Researcher: A tryptophan sits in a loop beside an aspartate and a leucine at the site on our target, the UPF0260 protein AtDm6_3591 from Rhodospirillales. The binder is a nanobody.

The target sequence is MTRSPAPAPFWETTALQDMTTSQWESLCDGCGRCCLHKLRDEDTDEIHYTSVACRLLDVSTCRCTDYAHRHRKVQDCITLTPEMVAGLDWLPPDCAYRRLSEGRSLPAWHPLLTGRAETVIEAGASAAGRCVSERKAGNLEDYVVTWPGEPAQPVTGHQRPAVRRVSTRKS

The starting nanobody is QLQLVESGGGLVQAGGSMRLSCAASRNSGINYRGWHRQAPGKQRELVAKILGGTILYADSVKGRFTISRDNTKNTVYLQMNSLKVEDTAVYYCAAFDEDEMKLYWGQGTQVTVSS

Co-folded model of the target and the binder:
């Protein structure tokens, strides 16, 4: 007895702009890193990521505590669209939105492949338990970290690089 | 607002070379420059991009295509060597304006590789 092959999953066959809202939202792996503040290096134009989270992010789970009303509480919160994805260098390198826009497949640990939401944490890709709320943090420059998939920043002759906040929210 | 003007497409024999150019009306606020292509009956796909300081190529073109930019002319180039029939497509340049949060496309230029 032969079996028909399973249909190709939607993320392999559907262009990002053609996805339903349900399909689009399901691509998020829940890593929480897009809700962390970022800094742009004024000398190199590269992104420095921080461990400082939006005040709405539950730092233990990396879930937004009020996703439905987030724009009323955080005016700068960006709703990610297919058109933005190609141009946002601050998306994590293994974010499904970024990988799919580049023609790459989902990471093996992605919840859509594993059926388990916690696999992003097990892979070390999640900010859960590894970030601090902006309500408690001081200067962002003191919280720069390297997340998985990001290049380590080499130490140059400049001991404190000049940086500016990158708008995931307009500054 | 942002205008992208493509040039350089046409007919070429397999194994040949071709260079595409994409001039932008400005460079300020532009973080992304890229080339995409769409073959008949297929989805548009990324060919090469410059995003921030990083260059990325599709696997199907690595080693054969080179993207470069000349910021004094606001122009991005795609050098295509060792062309294959499967490279036949309409090639689109793209640029992303960070201030507008908007992706701009050129009109597209046909590249046809004959065997």
């Amino acid at each position: 007895m032969t079996r028909s092959p399973a249909p190709a999953p939607f993320w392999e066959t559907t262009a990002l702009q053609d996805m339903t809202t349900s399909q689009w939202e399901s691509l998020c792996d829940g890593c929480g890193r897009c809700c962390l503040h970022k800094l742009r290096d004024e000398d190199t134009d590269e992104i420095h990521y921080t461990s400082v989270a939006c005040r709405l992010l539950d730092v233990s789970t990396c879930r937004c505590t009020d996703y439905a009303h987030r724009h009323r509480k955080v005016q700068d919160c960006i709703t990610l669209t297919p058109e933005m994805v190609a141009g946002l260098d601050w998306l994590p390198p293994d974010c499904a939105y970024r990988r799919l826009s580049e023609g790459r497949s989902l990471p093996a640990w992605h919840p859509l492949l594993t059926g388990r939401a916690e696999t992003v944490i097990e892979a070390g890709a999640s900010a859960a338990g590894r970030c601090v709320s902006e309500r408690k943090a001081g200067n962002l420059e003191d919280y720069v970290v390297t997340w998985p998939g990001e290049p380590a920043q080499p130490v140059t002759g400049h001991q404190r690089p000049a940086v500016r906040r990158v708008s995931t929210r307009k500054s | 607002q942002l205008q992208l003007v493509e040039s350089g497409g046409g007919l070429v024999q397999a194994g040949g070379s071709m260079r595409l150019s994409c001039a932008a009306s400005r460079n300020s606020g532009i973080n992304y420059r890229g080339w995409h292509r769409q073959a008949p009956g297929k989805q548009r796909e990324l060919v090469a991009k410059i995003l921030g300081g990083t260059i990325l190529y599709a696997d199907s073109v690595k080693g054969r295509f080179t993207i470069s930019r000349d910021n004094t002319k606001n122009t991005v180039y795609l050098q295509m060597n060792s062309l294959k029939v499967e490279d036949t497509a309409v090639y689109y340049c793209a640029a992303f304006d960070e201030d507008e949060m908007k992706l701009y496309w050129g009109q597209g230029t046909q590249v046809t590789v004959s065997s």

How do they meet?

Modeller: The structures and outcomes here are all computed rather than measured, so real binding may differ. Numbering runs sequentially along each chain, without an antibody scheme. The binder's Y32, L51 and F96 gather around the target's stretch from M84 to D89, where a helix runs into a loop. The binder's K49 forms a salt bridge with target E102. Each variant is compared with the parent, meaning the best design so far.

Researcher: What does F to N at position 96, in CDR3, do?

Modeller: It gives a predicted loss. The phenylalanine rests against the target's M84, G87 and L88, a largely nonpolar patch. With asparagine the binder cannot be placed reliably, which suggests that a small polar amide is a poor stand-in for the ring. F96 stays.

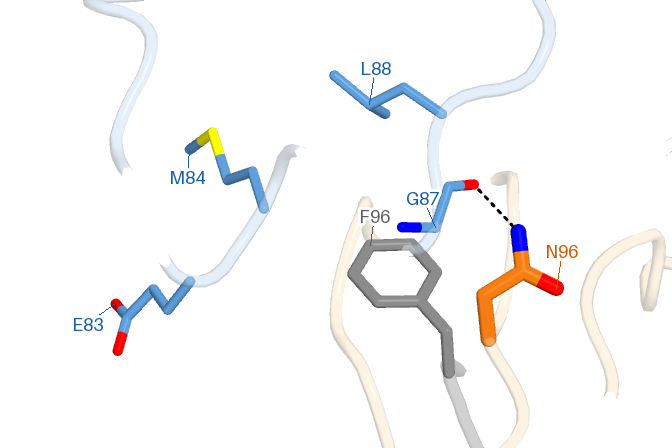
F to N at position 96 near target M84, G87 and L88, with the old side chain gray, the new one orange and target residues blue. In every panel, a dashed line is a polar contact in that particular model; a bond that most other predictions lack is treated as absent in the text.

Researcher: And E to Y at position 98, also in CDR3?

Modeller: Computed binding goes up, and this variant becomes the parent. The glutamate forms a salt bridge with target R40 but lies close to the negative D89. Tyrosine gives up both and hydrogen bonds to target W90. The new bond and the relief from repulsion probably outweigh the lost bridge, even though the binder's Y32 loses contact with target G87, and its F96 with L88.

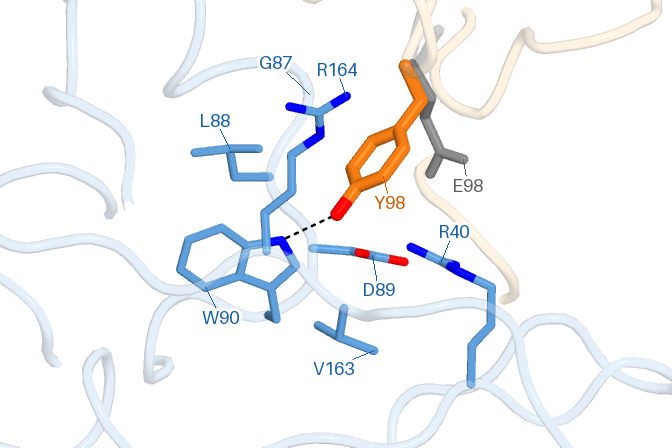
E to Y at position 98, with target R40, D89 and W90.

Researcher: What about L to D at position 51, in CDR2?

Modeller: That variant comes out behind in the prediction. Leucine lies against the target's G87 and D89, while aspartate leaves the binding arrangement uncertain. It removes nonpolar surface and would bring a negative charge near D89, and either could contribute.

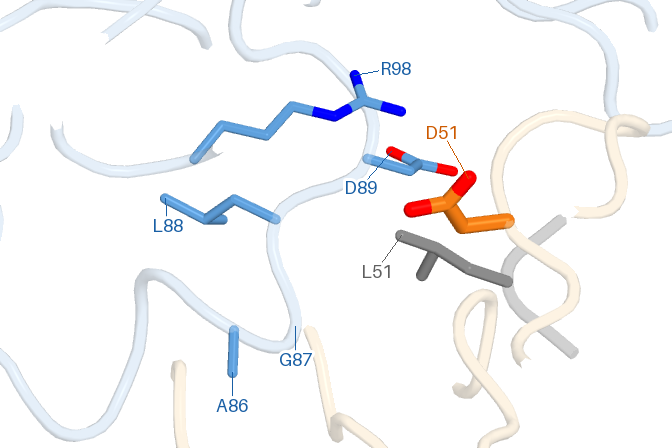
L to D at position 51, with target G87, D89 and R98.

Researcher: How does Y to M at position 32, in CDR1, fare?

Modeller: The modelled interaction gets much weaker. The tyrosine sits against A86 in the target's helix, and no dependable complex emerges with methionine. A flexible chain may be unable to reproduce the broad, rigid surface of the ring.

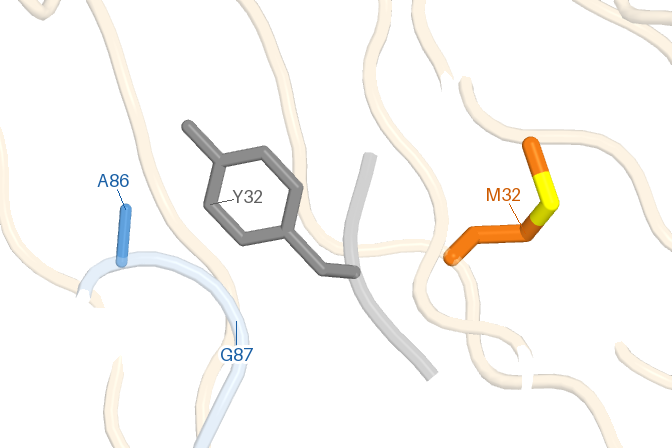
Y to M at position 32, beside target A86 and G87.

Researcher: What happens with its neighbour, N to T at position 31?

Modeller: This is a better predicted binder, so T31 is carried forward. Both side chains hydrogen bond to the backbone of target G87. The differences appear elsewhere, as the binder's Y98 settles against target L88 and its M101 against T168. Threonine may keep the same bond while letting CDR3 fit more closely.

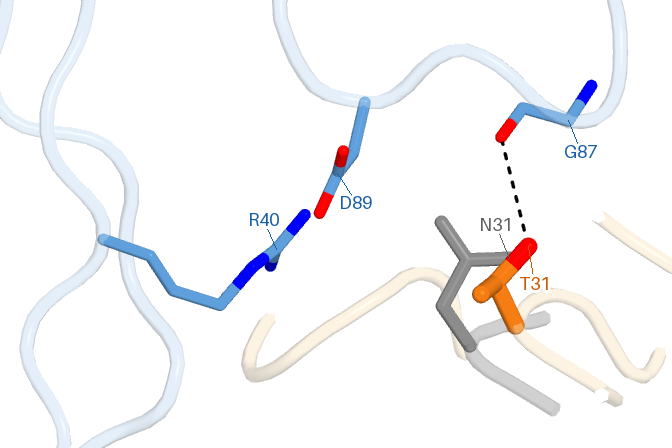
N to T at position 31, with target R40, G87 and D89.

Researcher: Suppose we take Y to L at position 98?

Modeller: Computed binding goes down sharply. In this parent, the tyrosine touches target L88 and hydrogen bonds to both W90 and the backbone of S167. The leucine variant has no convincing placement. Its side chain cannot form hydrogen bonds, so nonpolar bulk alone seems insufficient here.

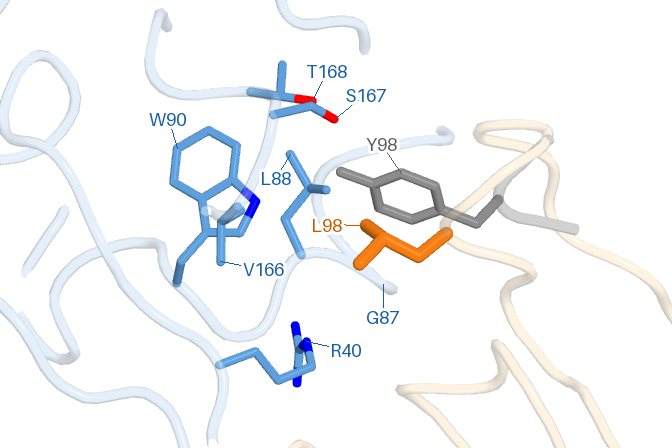
Y to L at position 98, with target L88, W90 and S167.

Researcher: And L to I at position 51?

Modeller: It brings a large predicted loss. Isoleucine touches the same target residues as leucine, G87 and D89, although the binder's M101 loses its contact with target T168. Branching nearer the backbone might disturb the fit, but the contacts do not explain a loss this large.

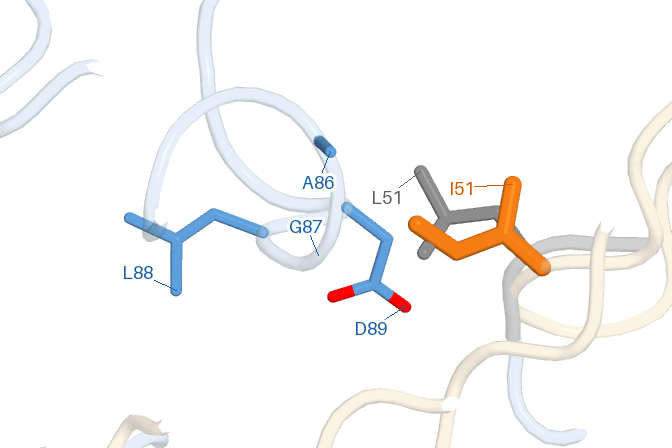
L to I at position 51, beside target G87 and D89.

Researcher: What about two CDR3 substitutions together, Y to I at position 98 and K to E at position 102?

Modeller: The pair comes out far behind in the prediction. Isoleucine only grazes the target's R40, G87, L88 and W90, without the tyrosine's hydrogen bonds. The binder's K102 brushes target E83, and its replacement finds no lasting contact. Binder T31 gains a contact with target D89, but L103 loses its backbone hydrogen bond to target E83 and its contact with A86. Losing the tyrosine is a plausible cause, though neither substitution is isolated.

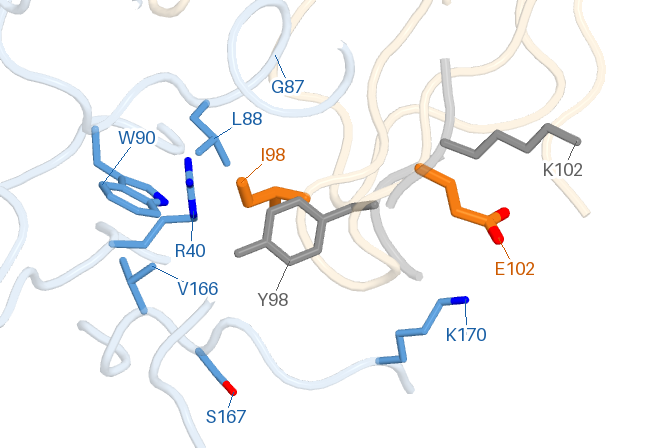
Y to I at position 98 and K to E at position 102, with target R40, L88, W90 and S167.

Researcher: How does Y to T at position 98 compare with the parent?

Modeller: It is a far poorer predicted binder, with no trustworthy position on the target. Threonine has a hydroxyl too, but it is probably too short to cover target L88 while reaching W90 and S167 as tyrosine does.

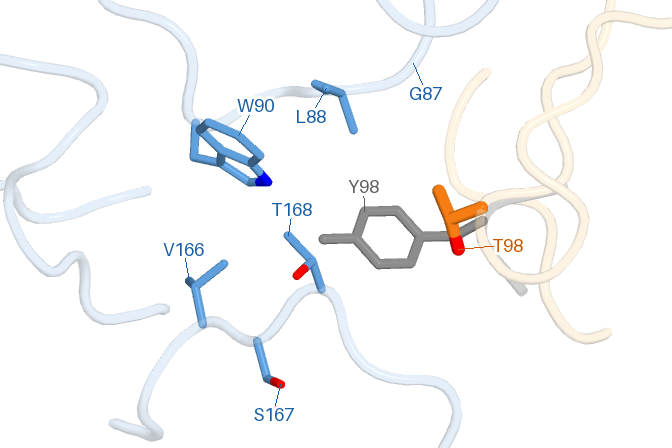
Y to T at position 98, laid onto the parent's pose, with target L88, W90 and S167.

Researcher: And Y to F at position 32, together with L to Y at position 103 in CDR3?

Modeller: The modelled interaction becomes far weaker. In the parent, Y32 touches target A86, while L103 lies against target E83 and A86 and hydrogen bonds to E83 through its own backbone. The variant's placement is unresolved. Removing one hydroxyl or adding a bulky ring beside the same helix could be responsible, and the two cannot be separated.

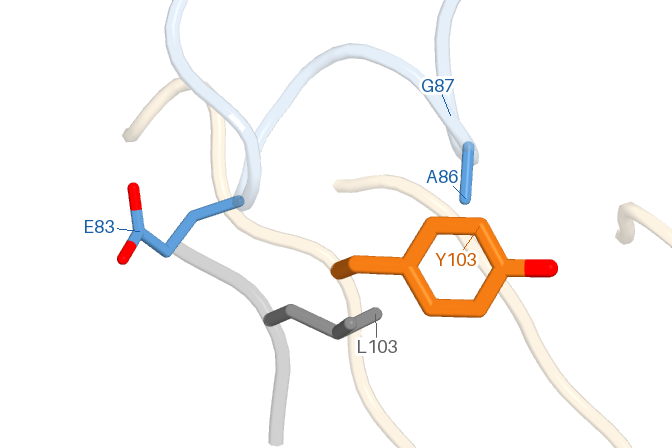
L to Y at position 103, with target E83, A86 and G87.

Researcher: In CDR2, what comes of G to R at position 52 with T to N at position 54?

Modeller: Together they give a predicted gain, and both enter the parent. Glycine scarcely reaches the target's D45 and D89, whereas arginine forms salt bridges with both. It also lies against target R40, despite the like charges of R40 and nearby R164. Position 54 makes no consistent contact before or after.

Elsewhere, the binder's framework Q43 gains contact with target A15 and a hydrogen bond to its backbone, and K49 is no longer close to the target's positive R98. Binder T31 loses its bond to target G87, and L103 its contact with A86. The salt bridges are the likeliest source of the gain, but no variant isolates the arginine.

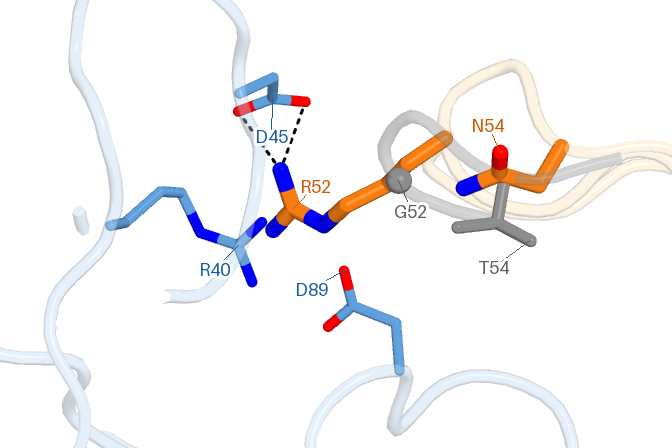
G to R at position 52 and T to N at position 54, with target R40, D45 and D89.

Researcher: What does L to Y at position 56, in CDR2, do?

Modeller: Computed binding drops a long way. Leucine rests against the target's E102, and tyrosine trades that contact for a hydrogen bond to the target's R98. The leucine's fit appears to be worth more than the new polar contact.

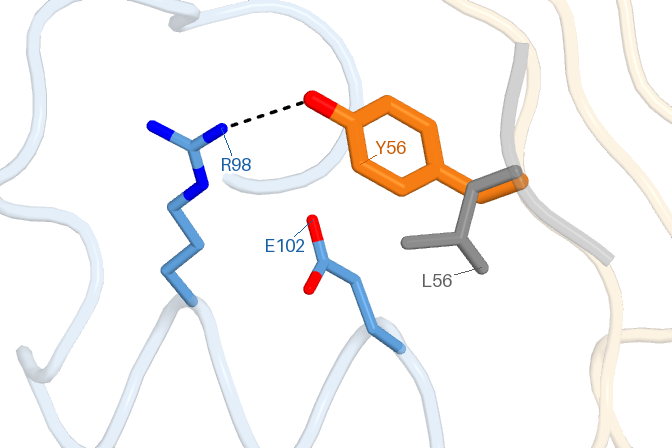
L to Y at position 56, with target R98 and E102.

Researcher: And L to E at position 51?

Modeller: That is a much poorer predicted binder. Glutamate still touches target D89 and gains a salt bridge with target R98, but loses the contact with G87. The binder's K49 is again close to that arginine, and its R52 no longer rests on target R40 or sits near R164. Placing an acid against D89 may cost more than the bridge returns.

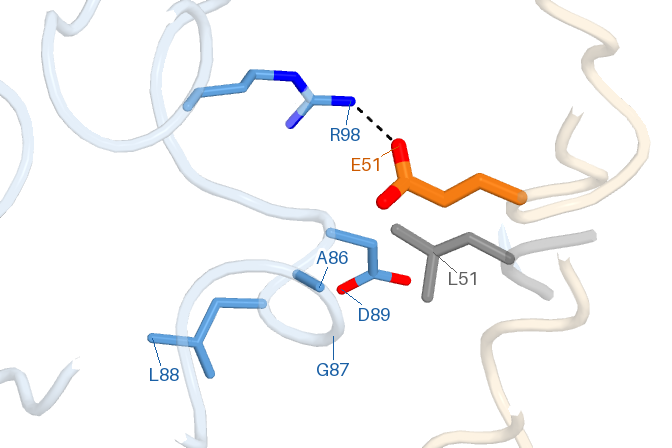
L to E at position 51, with target G87, D89 and R98.

Researcher: How about Y to R at position 32?

Modeller: The predicted loss is large. Tyrosine's contact with target A86 gives way to a complex too uncertain to interpret. Alanine's methyl group offers nothing to a positive charge, so arginine is probably ill suited to this spot.

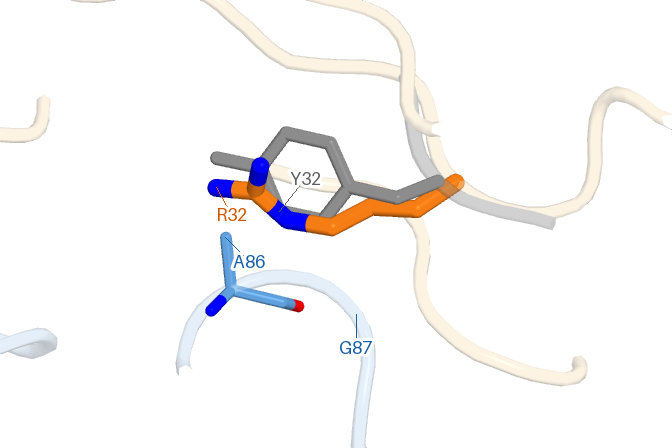
Y to R at position 32, laid onto the parent's pose, with target A86 and G87.

Researcher: What does Y to M at position 32 do now that the parent carries T31, R52 and N54?

Modeller: It again falls far behind in the prediction. The parent's ring still meets target A86, and the methionine variant still lacks a reliable placement. The intervening substitutions apparently do not make the tyrosine dispensable.

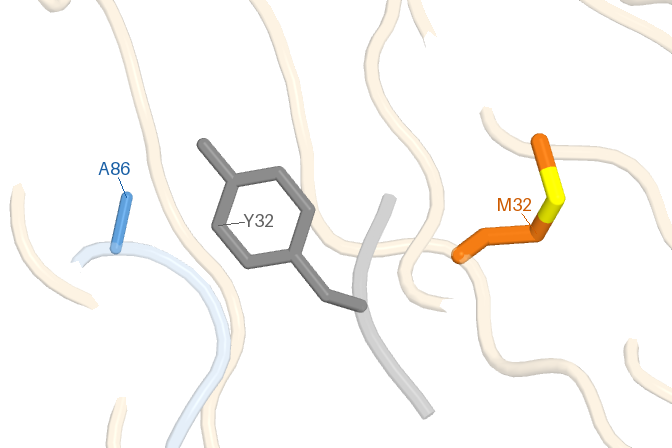
Y to M at position 32, beside target A86.

Researcher: And Y to R at position 98?

Modeller: The modelled interaction gets weaker. The binder shifts, and arginine exchanges the tyrosine's contacts with target L88, W90 and S167 for a salt bridge with D45 and contact with R40, close to the positive charges of both R40 and R164. Binder T31, Y32 and F96 gain contacts with target D89, G87 and L88 respectively, but Q43 loses its hold on target T13 and A15. The new contacts seem not to make up for the old ones, and Y98 stays.

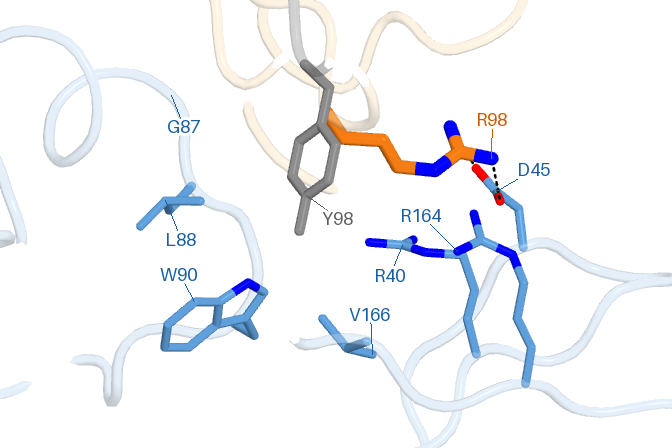
Y to R at position 98, with target R40, D45, W90 and R164.

Researcher: Which design is best overall?

Modeller: It is the one carrying N to T at position 31, G to R at position 52, T to N at position 54 and E to Y at position 98. It is a far better predicted binder than the start, and its interface is modelled with moderate confidence.

Its sequence is QLQLVESGGGLVQAGGSMRLSCAASRNSGITYRGWHRQAPGKQRELVAKILRGNILYADSVKGRFTISRDNTKNTVYLQMNSLKVEDTAVYYCAAFDYDEMKLYWGQGTQVTVSS

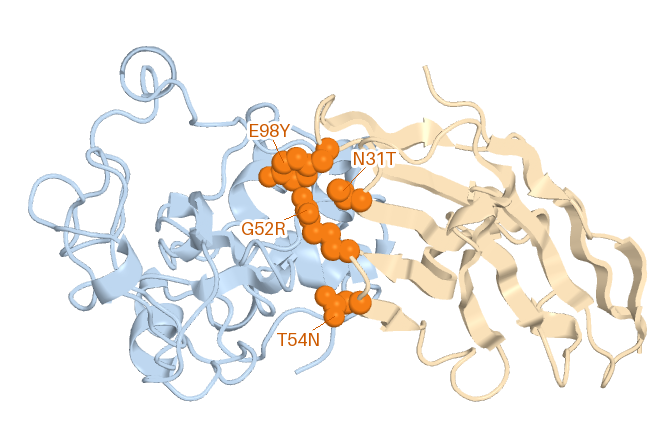
The whole final complex, with the target pale blue, the binder pale orange and the side chains that differ from the start as orange spheres.

Researcher: So what does this target want from a binder?

Modeller: The predictions favor closely fitted rings and nonpolar side chains around the target's stretch from M84 to W90. That means tyrosine at binder position 32 against A86, phenylalanine at 96 against M84 and G87, and leucine at 51 against G87 and D89. At binder position 98 they favor tyrosine, which combines contact with target L88 and hydrogen bonds to W90 and the S167 backbone.

Around that core, they favor threonine at 31, leucine at 56 against target E102, and arginine at 52 reaching target D45 and D89, though that arginine is only seen alongside N54.

They argue against acids or even isoleucine at 51, tyrosine at 56, and trading the rings at 32, 96 or 98 for smaller, flexible or charged side chains. A new salt bridge or hydrogen bond does not improve predicted binding here when it displaces one of these well-fitted residues.